Redesigning an antibody Fv against a Se/S carrier-like domain

The target is a putative Se/S carrier protein-like domain-containing protein from Oscillospiraceae, and the binder is an antibody Fv, with a heavy chain (HC) and a light chain (LC). Every structure and every outcome here is a computer prediction; nothing has been tested at the bench. Residues are numbered sequentially along each chain shown.

Target sequence: MSGQYIIVSSITYAYKGKEILERKGIRASVERAPTEISECGCHYAIRIGNASLDRAIRILDHAHIKIISVGGGNYGIS

Starting design: VH: QVQLQQSGAELMKPGASVKISCKATGYTFTRYIMEWVKQRPGHGLEWIGEISLFTGVINYNEKFKGKATFTADTSSNTAYMQLSSLTSEDSAVYYCARTPLIGKVPMDYWGQGTSVTVSS VL: DIKMTQSPSSMYASLGERVTITCKASQDIDLFLSWFQQKPGKSPKTLIYRADDLKDGVPSRFSGSGSGQDYSLTISSLEYEDMGIYYCLQDDKQPYTFGSGTKLEIK

Folding the sequences together gives this model.
């Protein structure tokens, strides 16, 4: 999966998270997490713009939406 | 065991530049944000800015734009702050502190501080 | 910038006393508030985050409360080791801003 994203455990949390982020002015979309990230195929990705990822994480954490992992970081990676 | 080890005290002349290092051990460096904080006697704590070691995004307090420059080296797990065009107003203790990317504990571990003294 | 008004600026208290320090934000910061303790010659140490969550390893005599613009740190029974300077921090909006500090001294 390319771009910046936040992995959550359920479709309910994914859409709740998307709604919360959009109320805060952060564009987000929901996708099923690929098997490289979720072998069970049961996790969901919230896609976020690069400049908004850190703020999105803080908003979701604050709203008690459990974050499984985050991806798409690119600092120091070549 | 999490540790942020900063470089030693600096005695500087006005107009010079100084580069402070903050070496991280005991955790995954690229999963954190590094914060930089200034402390002058009688002025409390001032947030200089941050660098996300995950995204590479840098945010400066507008007050410090042009004064402070953040860099990092992920191969050595070291964050840097350069202060340019030093004046007596820059004499302070400077801290690095980390913030987890996931979690709500801002600045959960701090470096020991680096004293910068600018002679007048 | 969000101004953090911390009070008192300094105080004296006796061992075993209940101590309360307050921070008022110039706007609603939605629980994005932390408390730090700085002992003389040391770097700051996180006590409380998200207004009322106690960081692991911090004694249970410390507690936080508040919402919106008004937040408090309470020490239920002051101990000698609690002497130092206390700071609040908001991290709701950048630039992140600290309160001016409260120096706590023990009689």
């Amino acid at each position: 999966m390319s771009g910046q994203y936040i992995i959550v455990s359920s479709i309910t949390y994914a859409y709740k998270g998307k709604e919360i982020l959009e109320r805060k002015g952060i564009r987000a979309s929901v996708e099923r997490a690929p098997t490289e990230i979720s072998e069970c195929g049961c996790h969901y990705a919230i896609r976020i713009g690069n400049a908004s990822l850190d703020r999105a994480i803080r908003i979701l954490d604050h709203a008690h939406i459990k974050i499984i992992s985050v991806g798409g970081g690119n600092y120091g990676i070549s | 065991q999490v540790q942020l080890q900063q470089s030693g005290a600096e005695l500087m002349k006005p107009g010079a530049s100084v580069k402070i290092s903050c070496k991280a051990t005991g955790y995954t460096f690229t999963r954190y944000i590094m914060e930089w904080v200034k402390q002058r006697p009688g002025h409390g704590l001032e947030w200089i800015g941050e660098i996300s070691l995950f995204t590479g995004v840098i945010n400066y307090n507008e007050k410090f734009k042009g004064k402070a420059t953040f860099t990092a080296d992920t191969s050595s797990n070291t964050a840097y702050m350069q202060l340019s065009s030093l004046t007596s107003e820059d004499s302070a203790v400077y801290y690095c502190a980390r913030t987890p990317l996931i979690g709500k504990v801002p600045m959960d571990y701090w470096g020991q501080g680096t004293s910068v003294t600018v002679s007048s | 910038d969000i101004k953090m008004t911390q009070s008192p600026s300094s105080m004296y208290a006796s061992l075993g006393e209940r101590v309360t320090i307050t921070c008022k934000a110039s706007q609603d910061i939605d629980l994005f508030l932390s408390w730090f303790q700085q002992k003389p010659g040391k770097s700051p140490k996180t006590l409380i985050y998200r207004a009322d969550d106690l960081k692991d390893g911090v004694p249970s005599r410390f507690s936080g409360s508040g919402s919106g613009q008004d937040y408090s740190l309470t020490i239920s029974s002051l101990e000698y080791e609690d002497m130092g300077i206390y700071y609040c921090l908001q991290d709701d909006k950048q630039p992140y801003t600290f309160g001016s500090g409260t120096k706590l001294e023990i009689k």

In its modelled pose, the starting design sits over a target helix and neighboring loops. HC Phe54, in CDR-H2, packs against target Leu53, Val70, Gly71 and Gly73, while HC Ser52 hydrogen-bonds to target Asp54. In CDR-H3, HC Leu101 lies on Asp54 and Ile57, and HC Ile102 on Ile67 and Val70. The light chain covers the end of the helix: LC Asp30 forms a salt bridge with target Lys24, and LC Phe32 rests on Arg58 and His62.

Each candidate is compared with the working design, the best so far. A mutation is carried forward only if its candidate ranks better.

Q: HC Ile102 sits in CDR-H3. What does I102L do, swapping one aliphatic side chain for another of the same size?

A: The candidate ranks worse in silico. Isoleucine packs on target Ile67 and Val70, but with leucine the model no longer places the complex with confidence. Since size and greasiness barely change, the different branching may be what fits poorly.

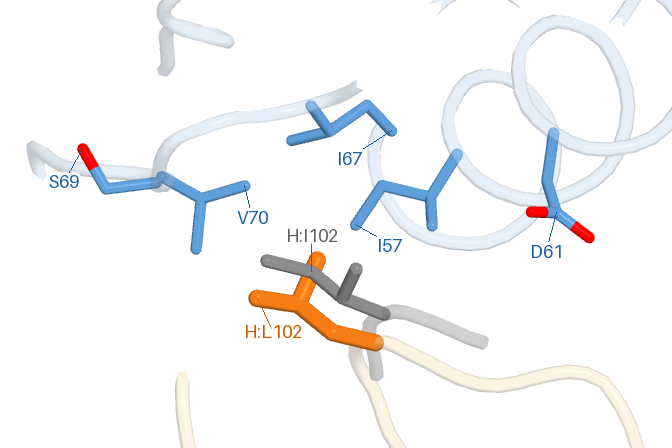
HC I102L near target Ile57, Asp61, Ile67, Ser69 and Val70, with the old side chain in gray, the new one in orange and target residues in blue. Throughout, dashed lines are the polar contacts of just the one model drawn; the text follows the consensus of the predictions, so the two can differ.

Q: What about the same kind of swap in CDR-H1, I33L?

A: This candidate is level with the working design, which stays unchanged. Isoleucine packs on target Asp54, and leucine does the same. The two are similar in size and both nonpolar, which probably explains the tie.

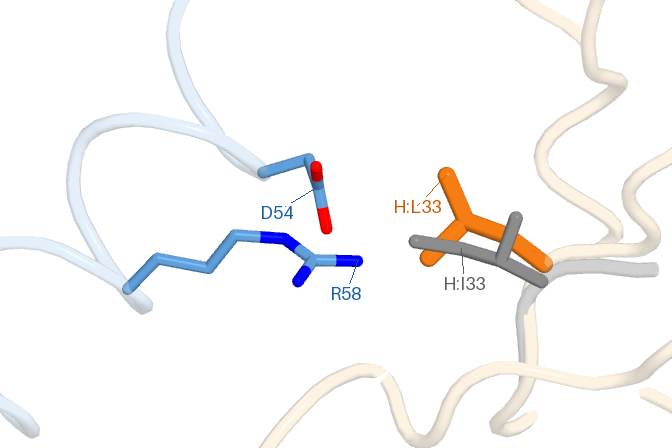
HC I33L beside target Asp54 and Arg58.

Q: HC Leu101 is another CDR-H3 residue. How does an aromatic ring fare there, in L101F?

A: L101F is a poorer predicted binder. Leucine packs on target Asp54 and Ile57; with phenylalanine, no trustworthy placement emerges. The ring is bulkier than leucine, so crowding is a plausible cause.

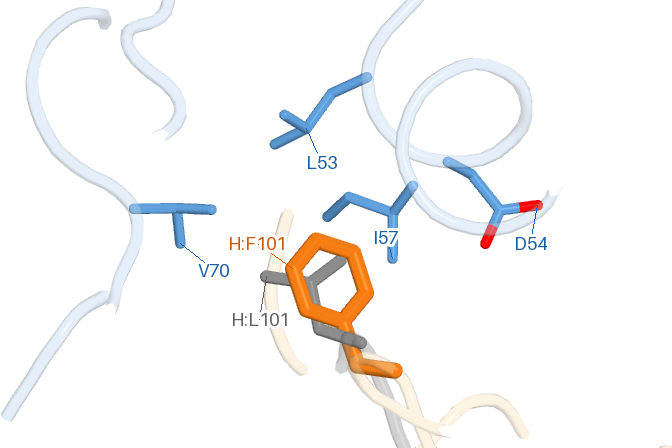
HC L101F with target Leu53, Asp54, Ile57 and Val70.

Q: Over on the light chain, what follows from giving CDR-L3 a negative charge with Y96E?

A: The candidate underperforms the working design in silico. LC Tyr96 makes no steady contact with the target, and the glutamate version has no reliable pose to compare. The contacts therefore don't explain the drop.

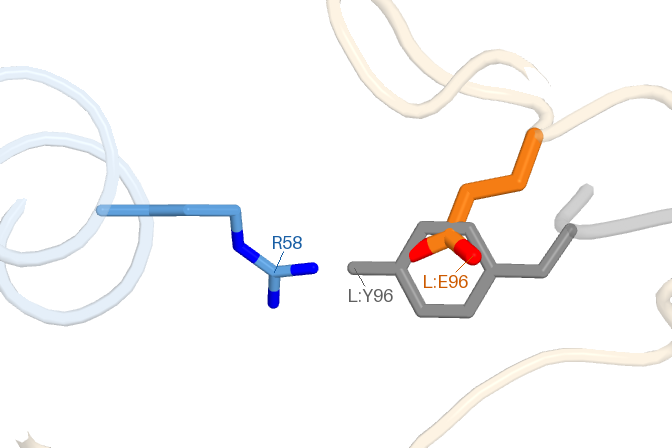
LC Y96E near target Arg58.

Q: LC Leu31 lies in CDR-L1. What does L31F do?

A: It is expected to be a much weaker binder. Leucine only grazes target His62, and the phenylalanine version loses a dependable pose altogether. So slight a contact can't account for so large a fall.

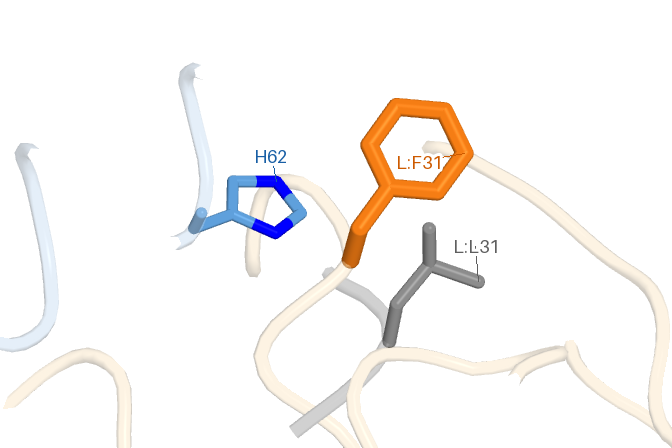
LC L31F near target His62.

Q: HC Phe54 is in CDR-H2. What happens when its ring gives way to a small aliphatic side chain, in F54V?

A: F54V ranks far worse. Phenylalanine packs on target Leu53, Val70, Gly71 and Gly73, and its backbone hydrogen-bonds with the backbone of Asn74 and Tyr75. The valine version isn't confidently placed. Valine is probably too small to cover the same nonpolar surface.

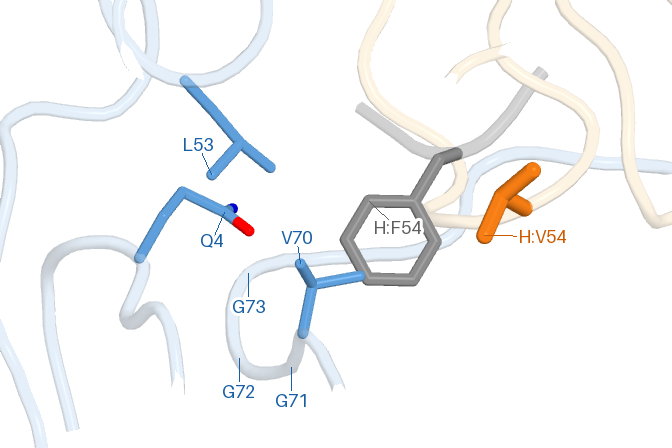
HC F54V with target Gln4, Leu53, Val70, Gly71, Gly72 and Gly73.

Q: HC Ser52, also in CDR-H2, is small and polar. What does the large aromatic of S52Y do?

A: The candidate falls far behind the working design in silico. Serine hydrogen-bonds to target Asp54, whereas the tyrosine version yields no firm pose. Tyrosine can also form hydrogen bonds, so its size is the likelier problem.

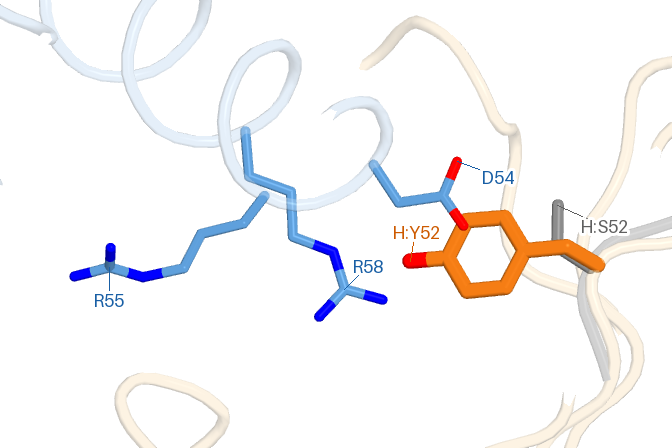
HC S52Y, laid onto the earlier design's pose, with target Asp54, Arg55 and Arg58.

Q: And a smaller step at the same position, S52N?

A: Asparagine makes a much poorer predicted binder. It is polar like serine, yet the model can't settle the complex, and the serine bond to Asp54 has no confirmed replacement. Even this modest extra bulk may be too much.

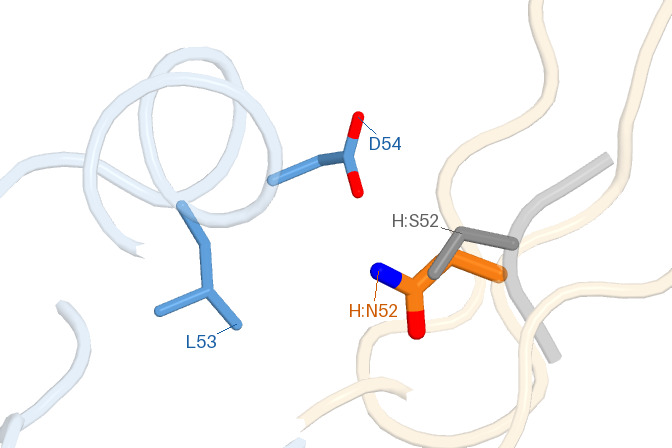
HC S52N with target Leu53 and Asp54.

Q: Would a positive charge facing target Asp54 change the picture, as in S52R?

A: S52R is expected to bind far more weakly. Opposite charges should attract, but no credible pose appears in which arginine replaces serine's hydrogen bond to Asp54. Arginine is much larger than serine, and that probably outweighs any benefit from its charge.

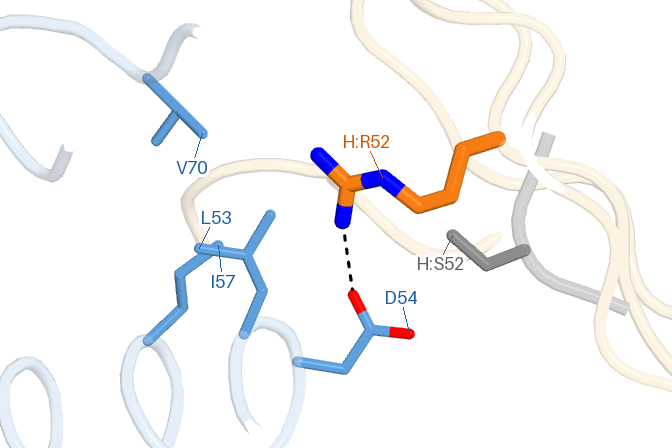
HC S52R with target Leu53, Asp54, Ile57 and Val70.

Q: Back at LC Tyr96 in CDR-L3, what does a flexible nonpolar side chain do, in Y96M?

A: Y96M ranks worse than the working design. Tyrosine has no steady target contact to lose, and the methionine version isn't placed with confidence. Again, the contacts leave the result unexplained.

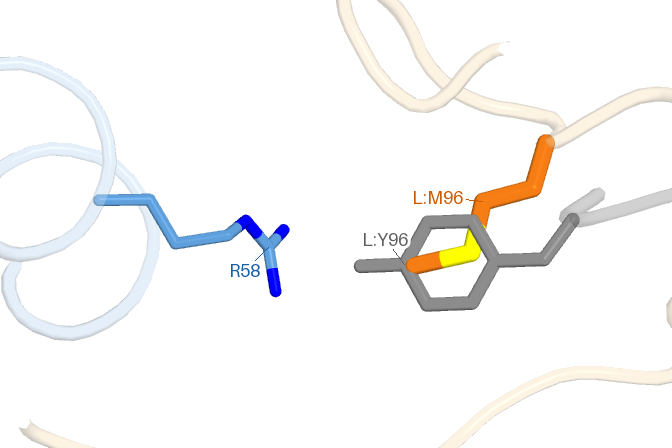
LC Y96M near target Arg58.

Q: HC Lys104, in CDR-H3, packs on target Asp61. What does reversing its charge do, in K104E?

A: The candidate outperforms the working design in silico, so K104E is carried forward. That is surprising, because glutamate still packs on Asp61 but now brings a like charge close to it. Elsewhere, HC Phe54 gains Ile77 and loses Gly73, HC Thr55 gains Asp54 and a backbone hydrogen bond to Asn74, and HC Ile33 and Leu53 lose their packing on Asp54 and Tyr75. These mixed shifts don't clearly explain the gain.

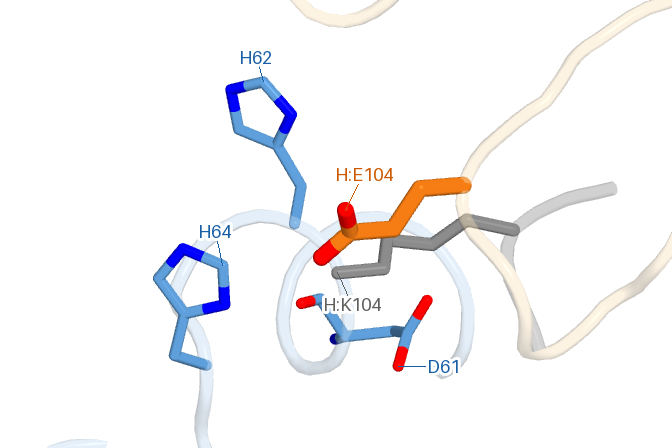
HC K104E with target Asp61, His62 and His64.

Q: With HC Glu104 in place, what does a larger aromatic in CDR-L1 do, in LC F32W?

A: F32W is a far better predicted binder and joins the working design. Phenylalanine packs on target Ile59 and His62; tryptophan keeps both and adds Arg55 and Arg58. The backbone hydrogen bonds from HC Thr55 to Asn74 and from LC Asp30 to His62 disappear, yet the ranking still climbs. Tryptophan's broader aromatic surface is a likely reason.

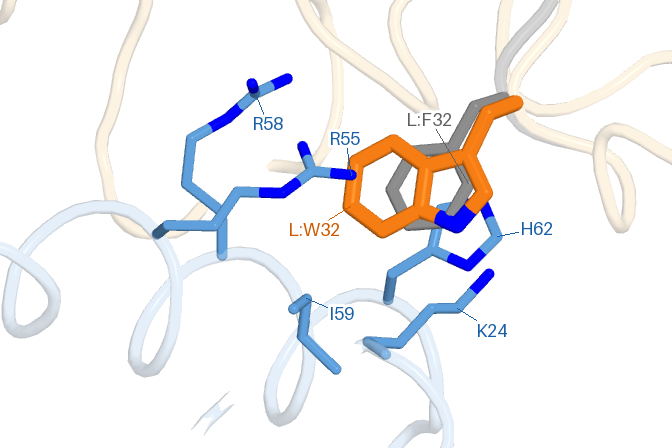
LC F32W with target Lys24, Arg55, Arg58, Ile59 and His62.

Q: What if that side chain is cut back to a single methyl group, in LC W32A?

A: The candidate ranks far worse, and Trp32 stays. Tryptophan packs on Arg55, Arg58, Ile59 and His62, while the alanine version has no reliable pose. Alanine is too small to span those four residues, which probably accounts for much of the loss.

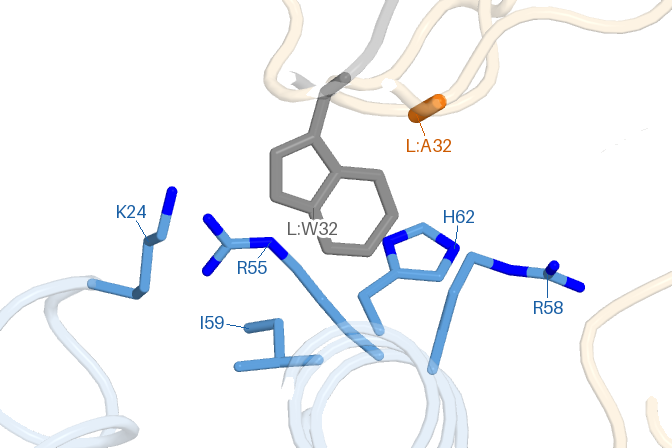
LC W32A with target Lys24, Arg55, Arg58, Ile59 and His62.

Q: HC Glu104 still sits close to target Asp61. What does a neutral polar side chain do there, in E104N?

A: E104N ranks better and is carried forward. The backbone hydrogen bond to Asp61 remains, the like charge is gone, and asparagine packs on target His62. LC Asp30 regains its backbone hydrogen bond to His62, and LC Trp32 gains a hydrogen bond to the same residue. Relief from charge repulsion is a reasonable explanation.

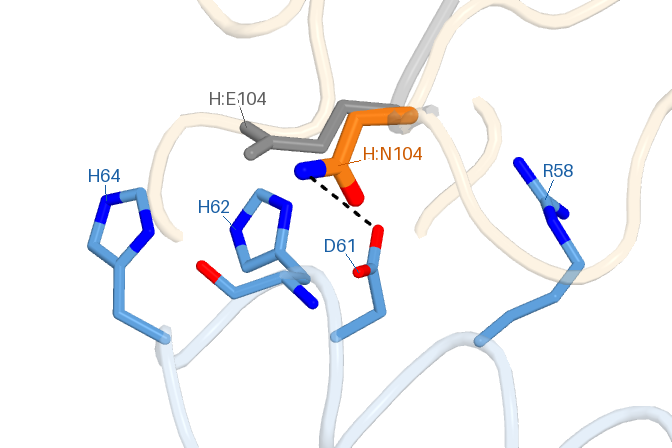
HC E104N with target Arg58, Asp61, His62 and His64.

Q: HC Phe54 now packs on target Leu53, Ile57 and Val70. Can a long, flexible side chain stand in for the ring, in F54M?

A: F54M underperforms in silico. Methionine keeps Leu53 but loses Ile57 and Val70, and HC Thr55 gives up its packing on Leu53 and Asp54. HC Leu101 picks up Arg58 without rescuing the ranking. Methionine is nonpolar but lacks the flat ring, which may be why it covers less here.

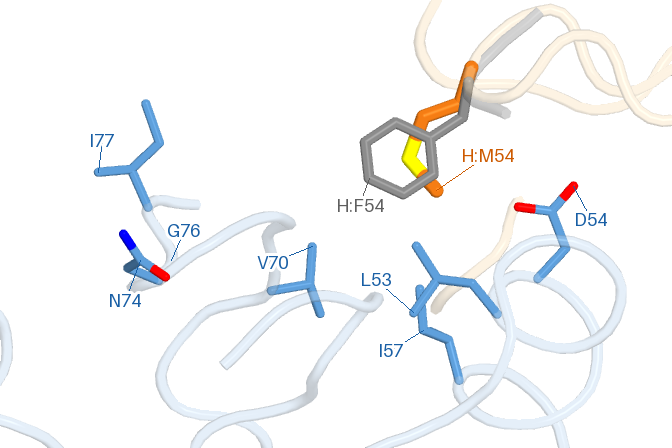
HC F54M with target Leu53, Asp54, Ile57, Val70, Asn74, Gly76 and Ile77.

Q: HC Ser52 still hydrogen-bonds to target Asp54. What does a nonpolar replacement do, in S52L?

A: S52L is expected to be a much weaker binder. Leucine packs on Asp54 but can't make the side-chain hydrogen bond. HC Phe54 leaves Ile57 and Val70 for Tyr75, and HC Thr55 loses Leu53. HC Arg31 gains Tyr75 and HC Leu101 gains Arg58, which doesn't make up the difference. Leucine's greater bulk may be what disturbs the loop.

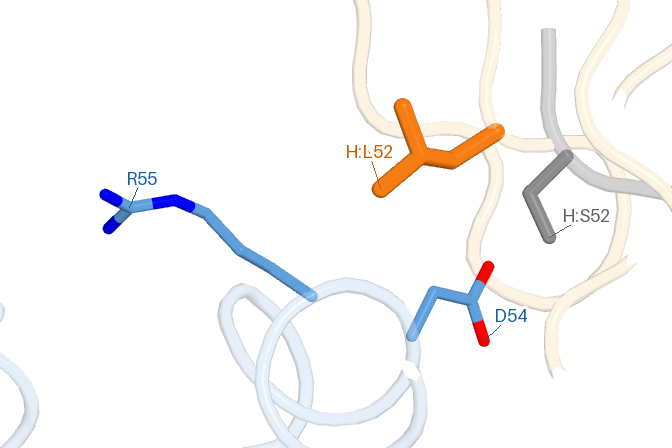
HC S52L with target Asp54 and Arg55.

Q: What does a long, charged side chain do at LC Leu31, in L31R?

A: L31R ranks about even with the working design, so leucine stays. Arginine, like leucine, only skims target His62. HC Val57 gains Asn50 and HC Ala72 gains Tyr75, while HC Ile102 loses Asp61 and LC Arg50 loses its hydrogen bond to the backbone of His62. These small exchanges may roughly cancel out.

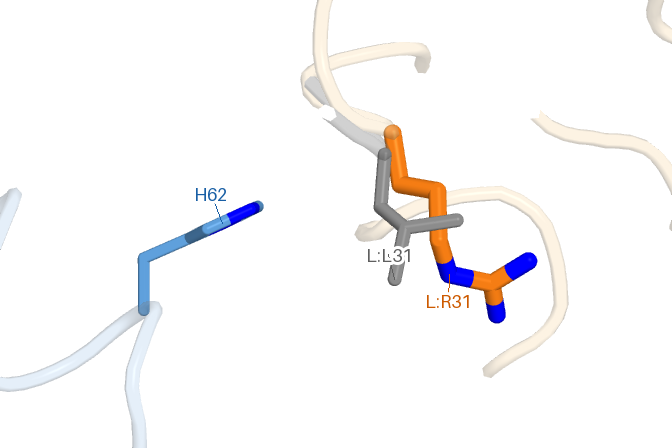
LC L31R near target His62.

The best design overall is therefore the starting Fv with HC K104N/LC F32W, which ranks far better than the start in silico.

Final design: VH: QVQLQQSGAELMKPGASVKISCKATGYTFTRYIMEWVKQRPGHGLEWIGEISLFTGVINYNEKFKGKATFTADTSSNTAYMQLSSLTSEDSAVYYCARTPLIGNVPMDYWGQGTSVTVSS VL: DIKMTQSPSSMYASLGERVTITCKASQDIDLWLSWFQQKPGKSPKTLIYRADDLKDGVPSRFSGSGSGQDYSLTISSLEYEDMGIYYCLQDDKQPYTFGSGTKLEIK

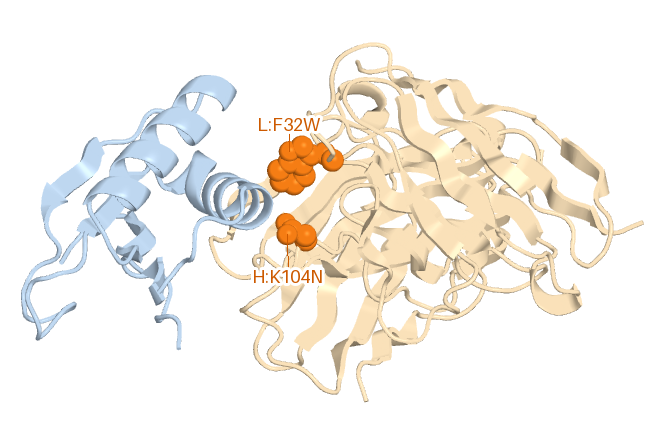
The whole final complex, with the target in pale blue, the binder in pale orange and the side chains that differ from the start as orange spheres.

What do the predictions favor against this target? On the heavy chain, a small polar residue at 52: serine hydrogen-bonds to target Asp54, and all four larger replacements rank far worse, whatever their polarity or charge. Position 54 favors a phenylalanine ring over Leu53, Ile57 and Val70; valine and methionine both fall short. In CDR-H3, Leu101 and Ile102 are best left alone, since even a close relative at 102 costs ranking, whereas position 33 accepts isoleucine or leucine.

At HC 104, beside target Asp61 and His62, neutral, polar asparagine ranks best. Glutamate beats lysine there, so charge alone can't explain the whole trend. LC 32 wants a broad aromatic: tryptophan spans Arg55, Arg58, Ile59 and His62, phenylalanine does less, and alanine fails badly in the model. Nearby, LC Asp30, Asp91 and Asp92 form modelled salt bridges with the basic residues Lys24, Arg55 and Arg58. No mutation tests them, but their opposite charge makes them sensible to keep.

The predictions also advise caution where contact is slight. LC Tyr96 tolerates neither glutamate nor methionine, and LC Leu31 accepts arginine but not phenylalanine, for reasons the contacts don't reveal. Above all, avoid bulk at HC 52, loss of the ring at HC 54 and a small side chain at LC 32.